What makes a minibinder better against an SRPBCC family protein: a step-by-step walk through one design

The target is an SRPBCC family protein; proteins of this family share a fold built around a deep, largely hydrophobic cavity. The binder is an 82-residue helical minibinder. All structures and all outcomes here were computed; no laboratory binding measurement backs any of them.

Target sequence: MHTTPSLLAELDALPARWEAHGTLAAPATAVAALLLAVAEGRVGDDNLLVLARASAARQGAMTVVAGARADTYRAEYAGPVEPVEIQVDRARSCLAVQSWYAGVHTVTAGPEGTRVTHAVQRVLPDHPGFADGIAELGLRTRMARDLNKVLAVIADRLGC
Starting binder: SRKKELEKKLDKVQKEIKKWKENPEKLKKALEEFVDAVKEDSDVDSSFKKFVASVLLFAANNVDESDDPVLPDNIISLIKKL

Folding the sequences together gives this model.
């Protein structure tokens, strides 16, 4: 019996503090293939897109390496910056990411296409409850803008 | 105590954050008082000050210019005090 649950299992146990949503007129399988594309190598629009389009991201400066478990990864800058933790669940069409905040992107099929949801469950996971309010300043608005950037990339790639 | 004082100032910051768009000057003042208290507290070490600076920088980067054109610069100025 393991004493450390996976990142996704930890986040599943928590209510979302807030969510951002968007839709695409494309099949969910096509959207998920782009959103959940994570492999060792440089972060970019074809590898960990949600991080590539984060407002604070330094594109091409981060590299994905394999994590300790299947479908887990870390994204690392060159240097002593703490890595971003990542878990992909392709069966559930979701992607968990933990940095200064932790949340889950989920791809859901609907009657007119695909819904993408970014739910945030944690802020400052290494220092819970201390300065959450400060870290949250502007974060909801930024998160919605970042999701729109991600969806715009996917829409362009899929022609929708 | 100094620890209780820091906690009180942090609590005030968090209350003002919830209504910051209504009166951003109250948030600015609360942040300044918190940063000054952290700077002047001889019991906090440099790693805590670096952590506070990092949280403030993260917050400054989250605030878009369309929401408040000066708040990020105000926060960055406070970071320099640490």
């Amino acid at each position: 019996m393991h004493t450390t649950p996976s990142l996704l299992a930890e986040l599943d146990a928590l209510p979302a503090r807030w969510e951002a949503h968007g839709t695409l007129a494309a099949p969910a399988t096509a959207v998920a293939a782009l959103l959940l594309a994570v492999a060792e190598g440089r972060v970019g629009d074809d590898n960990l897109l949600v991080l590539a389009r984060a407002s604070a991201a330094r594109q091409g400066a981060m590299t994905v390496v394999a994590g300790a478990r299947a479908d887990t990864y870390r994204a690392e800058y060159a240097g002593p910056v703490e890595p971003v933790e990542i878990q992909v669940d392709r069966a559930r069409s979701c992607l968990a990411v933990q940095s200064w905040y932790a949340g889950v992107h989920t791809v859901t099929a609907g009657p007119e296409g695909t819904r993408v949801t970014h739910a945030v469950q944690r802020v400052l996971p290494d220092h819970p409850g201390f300065a959450d309010g400060i870290a949250e300043l502007g974060l909801r608005t930024r998160m919605a803008r970042d999701l729109n950037k991600v969806l715009a990339v996917i829409a362009d790639r899929l022609g929708c | 105590s100094r620890k209780k004082e820091l906690e009180k100032k942090l609590d005030k910051v968090q209350k003002e954050i919830k209504k910051w768009k209504e009166n951003p000057e109250k948030l600015k003042k609360a942040l300044e008082e918190f940063v000054d208290a952290v700077k002047e507290d001889s019991d906090v070490d440099s790693s805590f000050k670096k952590f506070v600076a990092s949280v403030l920088l993260f917050a400054a980067n989250n605030v878009d210019e369309s929401d408040d054109p000066v708040l990020p610069d105000n926060i960055i100025s406070l970071i320099k005090k640490l």

The target site mixes greasy and charged surface. F130, A131, I134, A135, L137 and L139 offer hydrophobic contact, W100 and Y101 add aromatic rings, D132 and E136 carry negative charge, and R142 and R145 carry positive charge. In the starting model, binder helices 1 and 3 did most of the work, with helix 2 and a loop after helix 3 at the edges. Each step below was compared with the reference, meaning the best design so far.

1. The mutations were V55Q, F58L and D64E. On binder helix 3, V55 touched target L124, I134 and A135, and F58 covered W100, Y101, A135 and L139. D64, in the following loop, paired with R145. If all three were made, the binder was predicted to bind worse, so the reference stayed. The model settled on no reliable pose, so new contacts can't be read. Putting a polar side chain at 55 and losing a ring at 58 may both have hurt, but the trio can't be separated.

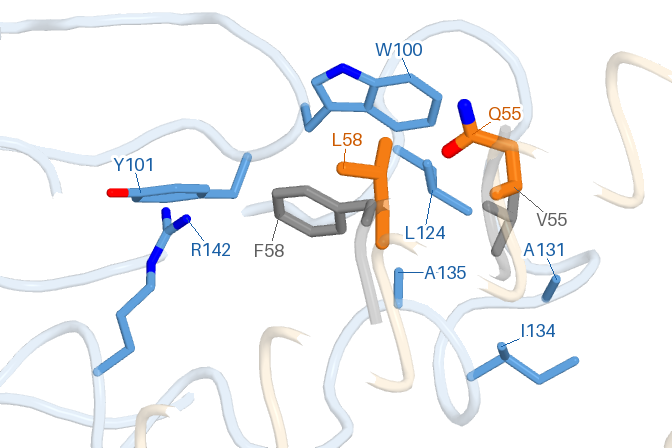
Binder mutations V55Q and F58L near target W100, Y101, L124, A131, I134, A135 and R142, with old side chains gray, new ones orange and target residues blue; the variant is laid onto the earlier pose. These views use one predicted model apiece and draw its polar contacts as dashes; the text follows the consensus of the predictions, so the two can differ.

2. The mutation was L56K, on helix 3, where the leucine only grazed target I134. For the L56K variant, the interface with the target was predicted to bind worse, and the reference was kept. No trustworthy contacts came out for K56. A likely reason is that a charged lysine is a poor replacement for a greasy side chain beside an isoleucine.

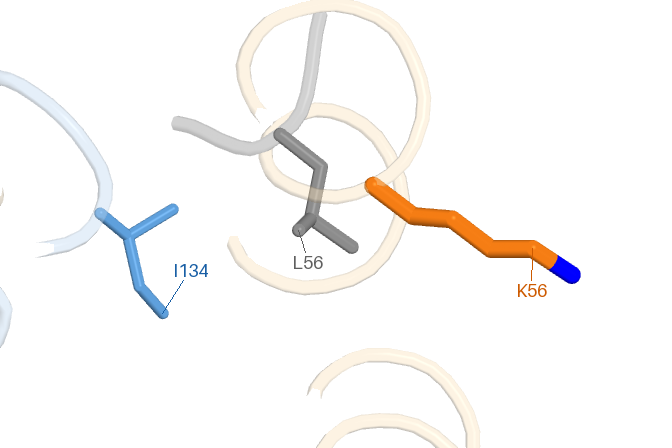
L56K beside target I134, with the variant laid onto the earlier pose.

3. The mutation was I75R, on helix 4, at the margin of the interface, where the isoleucine made slight contact with target L137. The binder bearing I75R was predicted to stick to the target worse than the reference, which therefore didn't change. The new arginine had no dependable placement. Charge next to a leucine probably costs more than it returns.

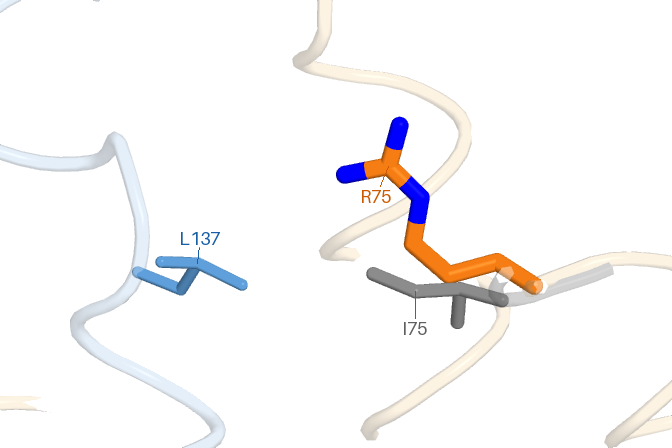
I75R beside target L137, with the variant laid onto the earlier pose.

4. The mutation was F48M, on helix 3, where the phenylalanine lay against target F130. Binding to the target was what was assessed, and the variant was predicted to bind less strongly than the reference, so F48 stayed. M48 couldn't be placed with confidence. Methionine is greasy but has no ring, which may matter opposite another phenylalanine.

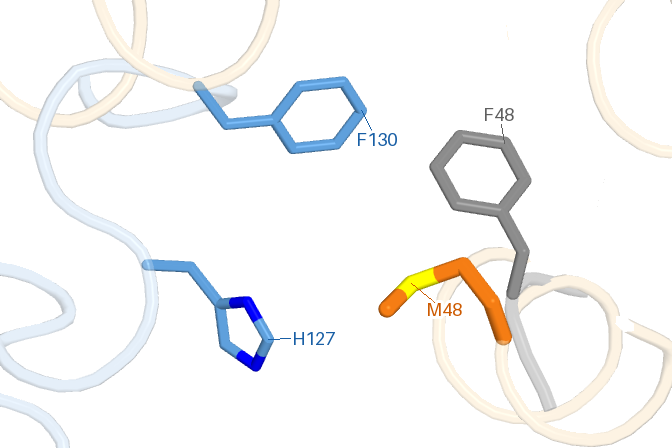
F48M near target H127 and F130, with the variant laid onto the earlier pose.

5. The mutation was F51Y, one turn further along helix 3, where the phenylalanine touched target H127 and F130. Modeling suggested that, upon F51Y, the binder retained its affinity for the target; with no gain, the reference kept F51. Y51 still met F130 and now reached W100 and P125. Elsewhere, binder I17 picked up L137, while E65 and P72 reached target R58, and N62 let go of G138. Tyrosine keeps the aromatic ring, which probably explains why it was tolerated.

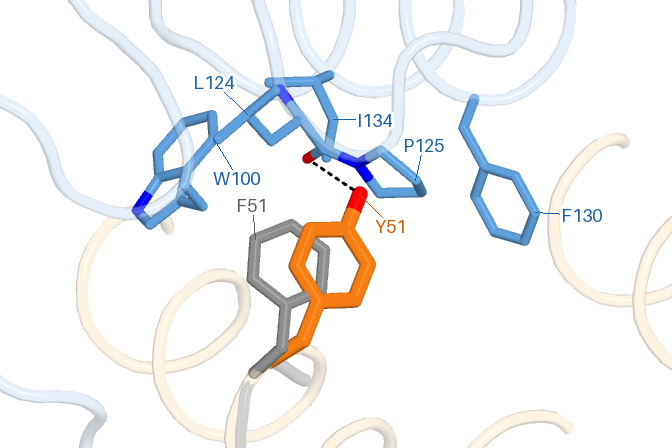
F51Y near target W100, L124, P125, F130 and I134, with the old binder laid onto the new pose.

6. The mutation was I17N, on helix 1, where the isoleucine sat against target G133 and I134. Predicted binding with I17N worsened, and the reference stood. The asparagine gave no readable contacts. Swapping a greasy side chain for a polar one against I134 is the plausible cause.

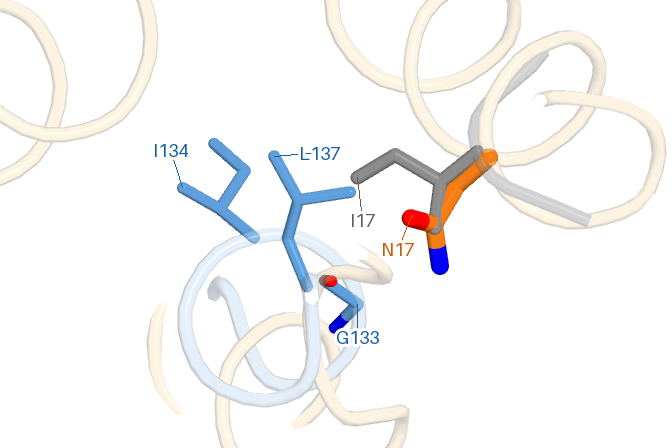
I17N near target G133, I134 and L137, with the variant laid onto the earlier pose.

7. The mutations were I17A, S54A and L71I. I17 had the contacts just described, S54 on helix 3 touched target W100, and L71 on helix 4 brushed L137. If these three were made together, the binder was predicted to bind the target worse, so none was carried forward. The pose was too uncertain to interpret. Trimming I17 to alanine removes greasy bulk and may have contributed, but this step alone can't assign the loss.

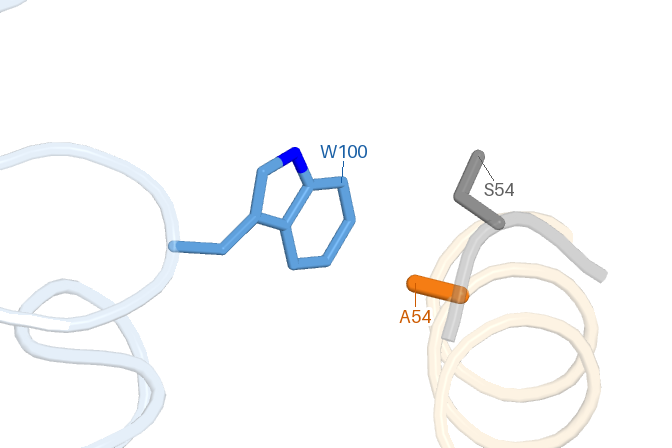
S54A beside target W100, with the variant laid onto the earlier pose.

8. The mutations were L56K, N62V and D64E. L56 grazed target I134. N62, late in helix 3, touched G138 and L139 and hydrogen-bonded to R142 and to the backbone of A135. D64 paired with R145. For this triple variant, the interface was predicted to bind worse, and the reference held. No firm contacts emerged. L56K had already been unfavorable alone; valine also can't make the side-chain hydrogen bonds of N62, though its share of the loss is unknown.

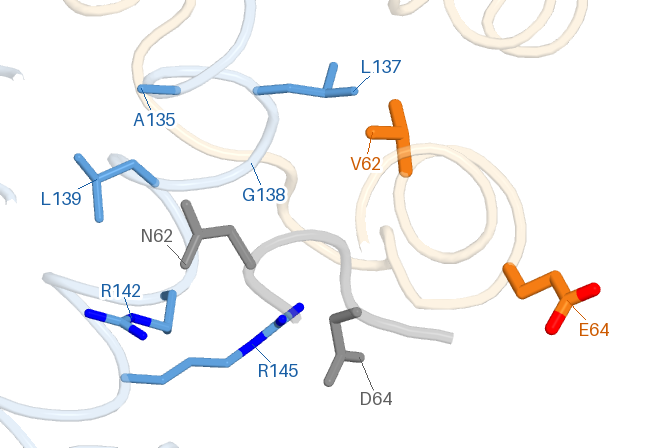
N62V and D64E near target A135, L137, G138, L139, R142 and R145, with the variant laid onto the earlier pose.

9. The mutations were S54T, A59V and S66N. S54 touched target W100, A59 on helix 3 nestled against I134 and L137, and S66, in the loop, had no steady target contact. The binder bearing all three was predicted to stick to the target worse than the reference, so the original residues remained. Their replacements had no settled positions. Both helix mutations add bulk, which may not fit there, but the three effects are not separated.

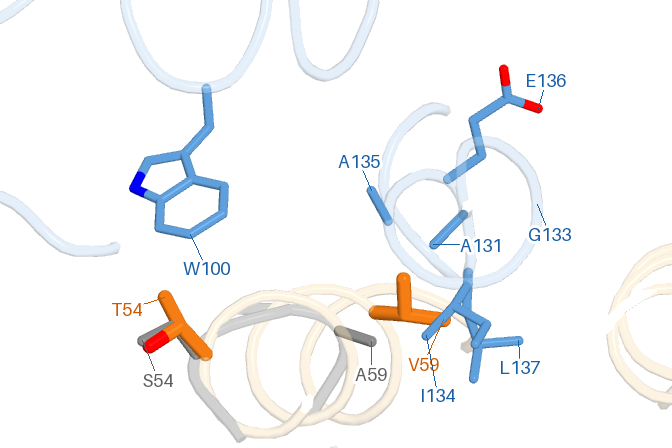
S54T and A59V near target W100, A131, G133, I134, A135, E136 and L137, with the variant laid onto the earlier pose.

10. The mutation was F48V, returning to the helix 3 phenylalanine that covers target F130. Binding was again what was assessed, and the variant was predicted to bind less strongly than the reference, which was retained. The valine's contacts were unresolved. It is smaller than phenylalanine and not aromatic, and either difference could explain the drop.

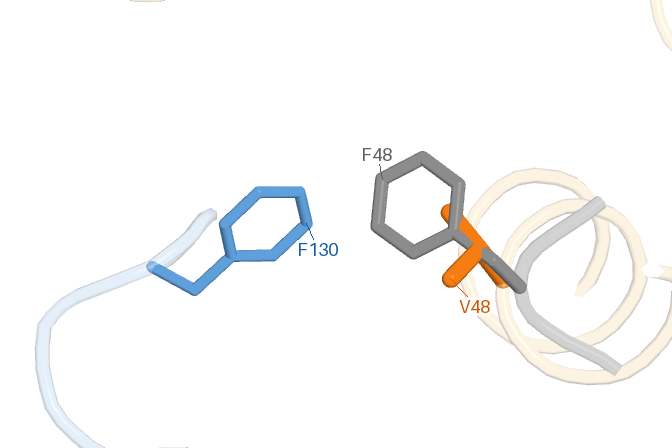
F48V beside target F130, with the variant laid onto the earlier pose.

11. The mutations were V13I, F34Y and F48L. V13 on helix 1 touched target I134, F34 on helix 2 just reached the same residue, and F48 covered F130. Modeling suggested that, upon these changes, the binder lost affinity for the target, so the reference was unchanged. No dependable contacts could be assigned. Losing the ring at 48 is a reasonable suspect, but the other two mutations can't be cleared.

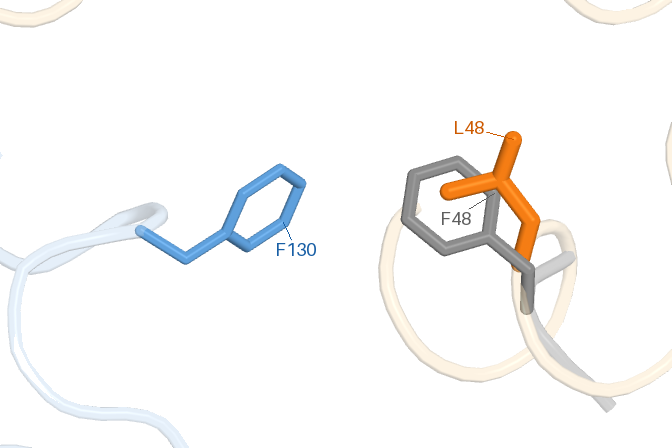
F48L beside target F130, with the variant laid onto the earlier pose.

12. The mutation was F48I, again replacing the phenylalanine against target F130. Predicted binding with F48I worsened, and F48 stayed in the reference. I48 had no reliable pose. Like methionine and valine, isoleucine is greasy but not aromatic, so hydrophobicity alone seems insufficient here.

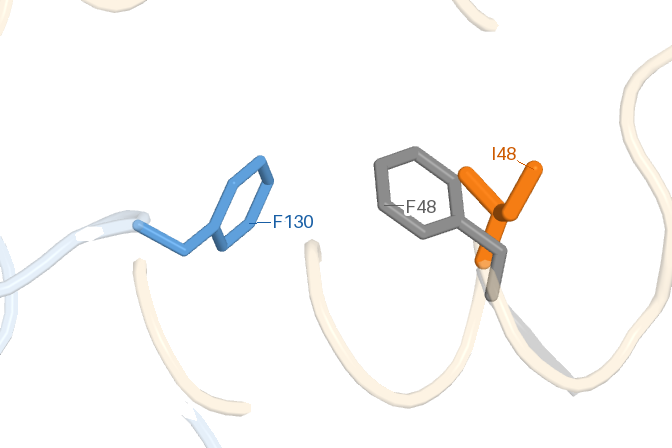
F48I beside target F130, with the variant laid onto the earlier pose.

13. The mutation was Q14N, on helix 1, where the glutamine side chain hydrogen-bonded to the backbone of target F130. If Q14N was made, the binder was predicted to bind the target far better, and N14 entered the reference. Yet N14 made only light contact with G133 and I134, while I17 gained L137. These contacts don't account for so large a gain.

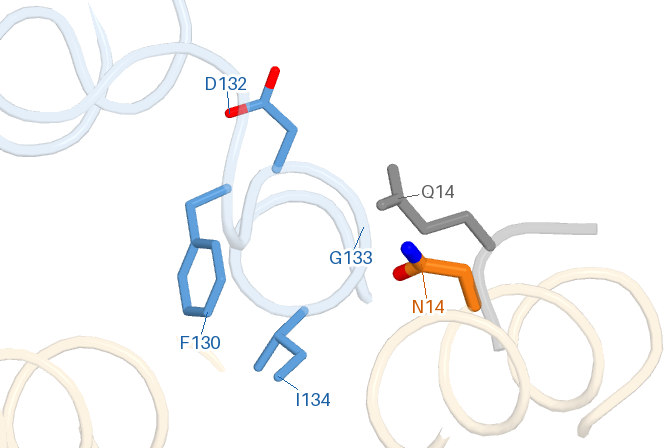
Q14N near target F130, D132, G133 and I134.

14. The mutation was I17A, this time alone and with N14 present. I17 now touched target G133, I134 and L137. For the I17A variant, the interface was predicted to bind far worse, so I17 remained. A17 gave no confident contacts. Alanine offers much less greasy surface to I134 and L137, which likely explains the loss.

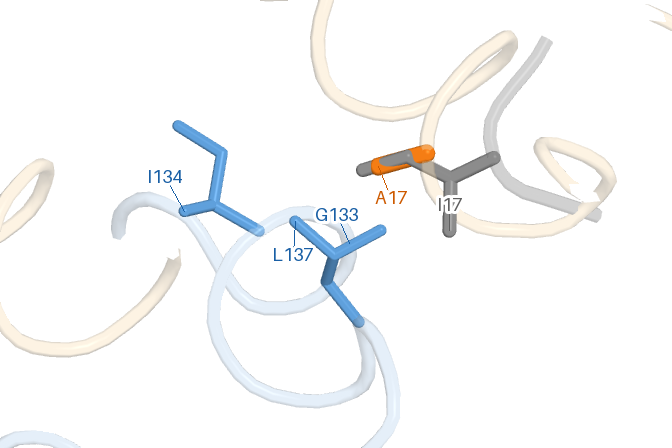
I17A near target G133, I134 and L137.

15. The mutations were N14Q, S54A and L71I. N14 lightly touched target G133 and I134, S54 met W100, and L71 grazed L137. The binder bearing these three was predicted to stick to the target far worse than the reference, which kept N14, S54 and L71. No pose was firm enough to read. The contacts offer no explanation, and the loss can't be pinned on one mutation.

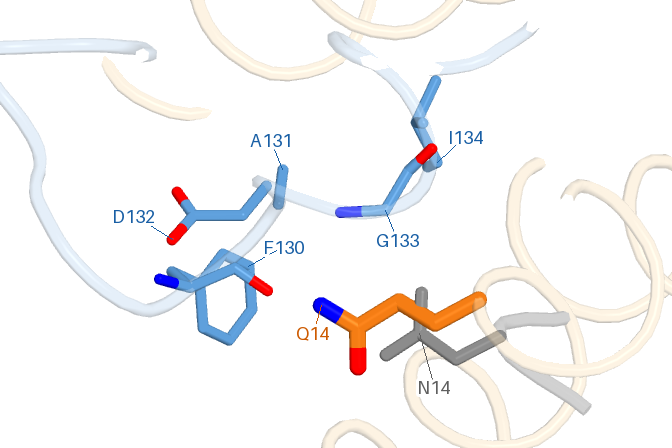
N14Q near target F130, A131, D132, G133 and I134, with the variant laid onto the earlier pose.

16. The mutations were N14Q, K21Q and A37L. N14 had its light contacts with target G133 and I134; K21, in the loop after helix 1, and A37, on helix 2, had no steady ones. Binding was assessed once more, and the variant was predicted to bind far more strongly than the reference, so all three were carried forward. Q14 now touched F130 and G133 and hydrogen-bonded to the backbone of G133, and Q21 reached L137. L37 still met nothing on the target. E7 and D11 gained F130 and K18 gained D132, while L10 and V13 left I134 and W20 left L137. Helix 1 apparently resettled, but credit can't be divided among the three.

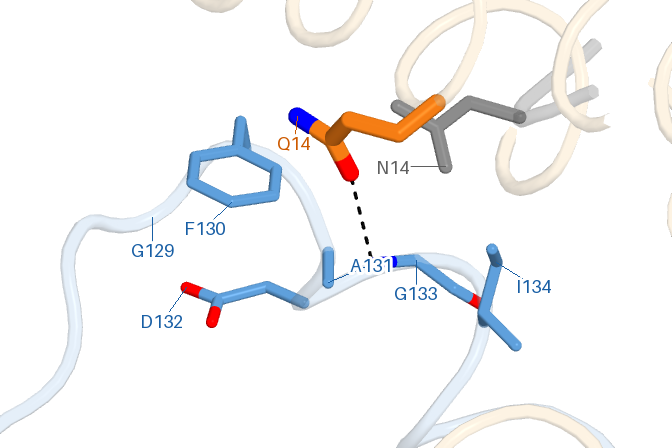
N14Q near target G129, F130, A131, D132, G133 and I134.

17. The mutation was Q21N, in the loop, where Q21 touched target L137. Modeling suggested that, upon Q21N, the binder lost affinity for the target, so Q21 stayed. N21 had no steady contact. W20 regained L137, and D64 and D67 re-engaged R145, but E7, D11 and Q14 all lost F130. The shorter side chain may simply fall short of L137.

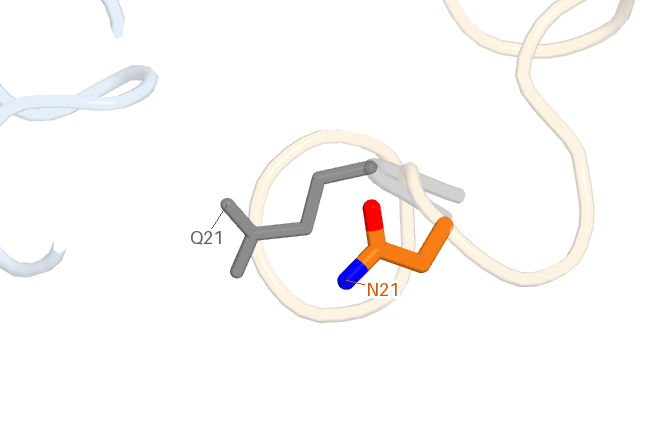
Q21N, with the old binder laid onto the new pose; no target residue is close enough to be drawn.

18. The mutation was Q14K, on helix 1, where Q14 touched target F130 and G133 and hydrogen-bonded to the backbone of G133. Predicted binding with Q14K worsened, and Q14 was kept. K14 still met F130 and G133 and formed a salt bridge with D132. L10 regained I134, W20 regained L137, and the backbone of N62 hydrogen-bonded to R145. However, E7 and D11 lost F130, and K18 lost D132. The new charge pair perhaps didn't repay those losses.

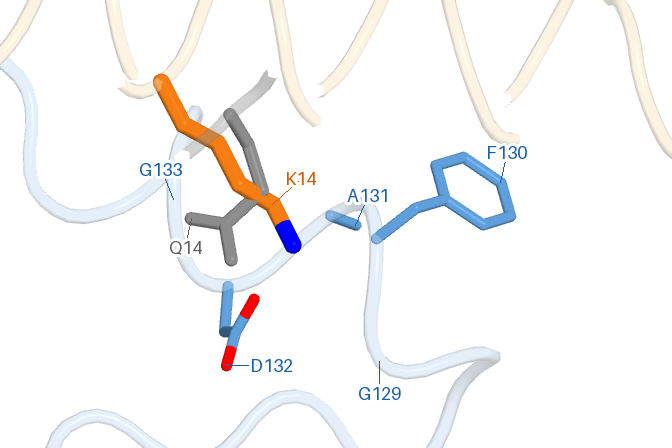
Q14K near target G129, F130, A131, D132 and G133.

The best design overall was the one from step 16. It differs from the start only by K21Q and A37L, because position 14 went from Q to N and back.

Final binder: SRKKELEKKLDKVQKEIKKWQENPEKLKKALEEFVDLVKEDSDVDSSFKKFVASVLLFAANNVDESDDPVLPDNIISLIKKL

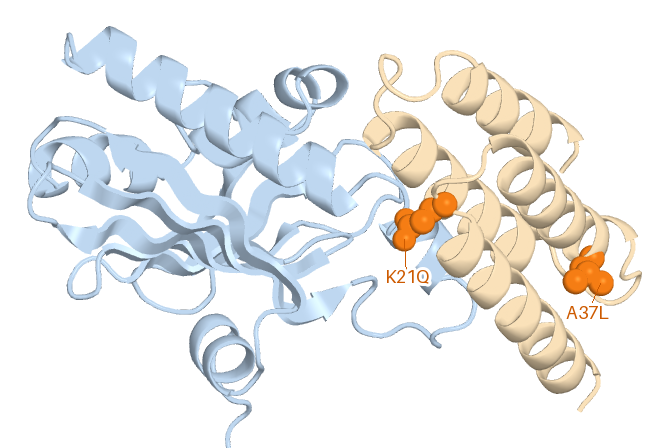
The whole final complex, with the target pale blue, the binder pale orange, and the side chains that differ from the start shown as orange spheres.

So what does this target want? The predictions favor a greasy, partly aromatic surface centered on target F130, I134 and L137. Position 48 should stay phenylalanine: M, V and I each lost alone, and L lost in company. Position 51 wants an aromatic ring, with F and Y about equal. Position 17 needs a bulky greasy side chain, since both N and A lost alone. Keep charge away from 56 and 75, where K and R respectively were unfavorable.

Position 14 depends on its surroundings. N was far better than Q in the starting design, Q belongs to the final one, and K was worse there despite its salt bridge with D132. At 21, Q is favored over N. The benefit of K21Q itself, and of A37L, which touches nothing on the target, was never isolated.

Evidence is softer at 54, 55, 58, 59, 62 and 64, which were changed only in groups. The cautious choice is to keep S54 by W100, V55 and A59 along I134, F58 over W100 and Y101, and N62 near R142. D64 is less certain still, because its pairing with R145 is absent from the final model. In general, avoid trading greasy contacts for polar or charged ones, and don't count on one new salt bridge to make up for contacts lost elsewhere.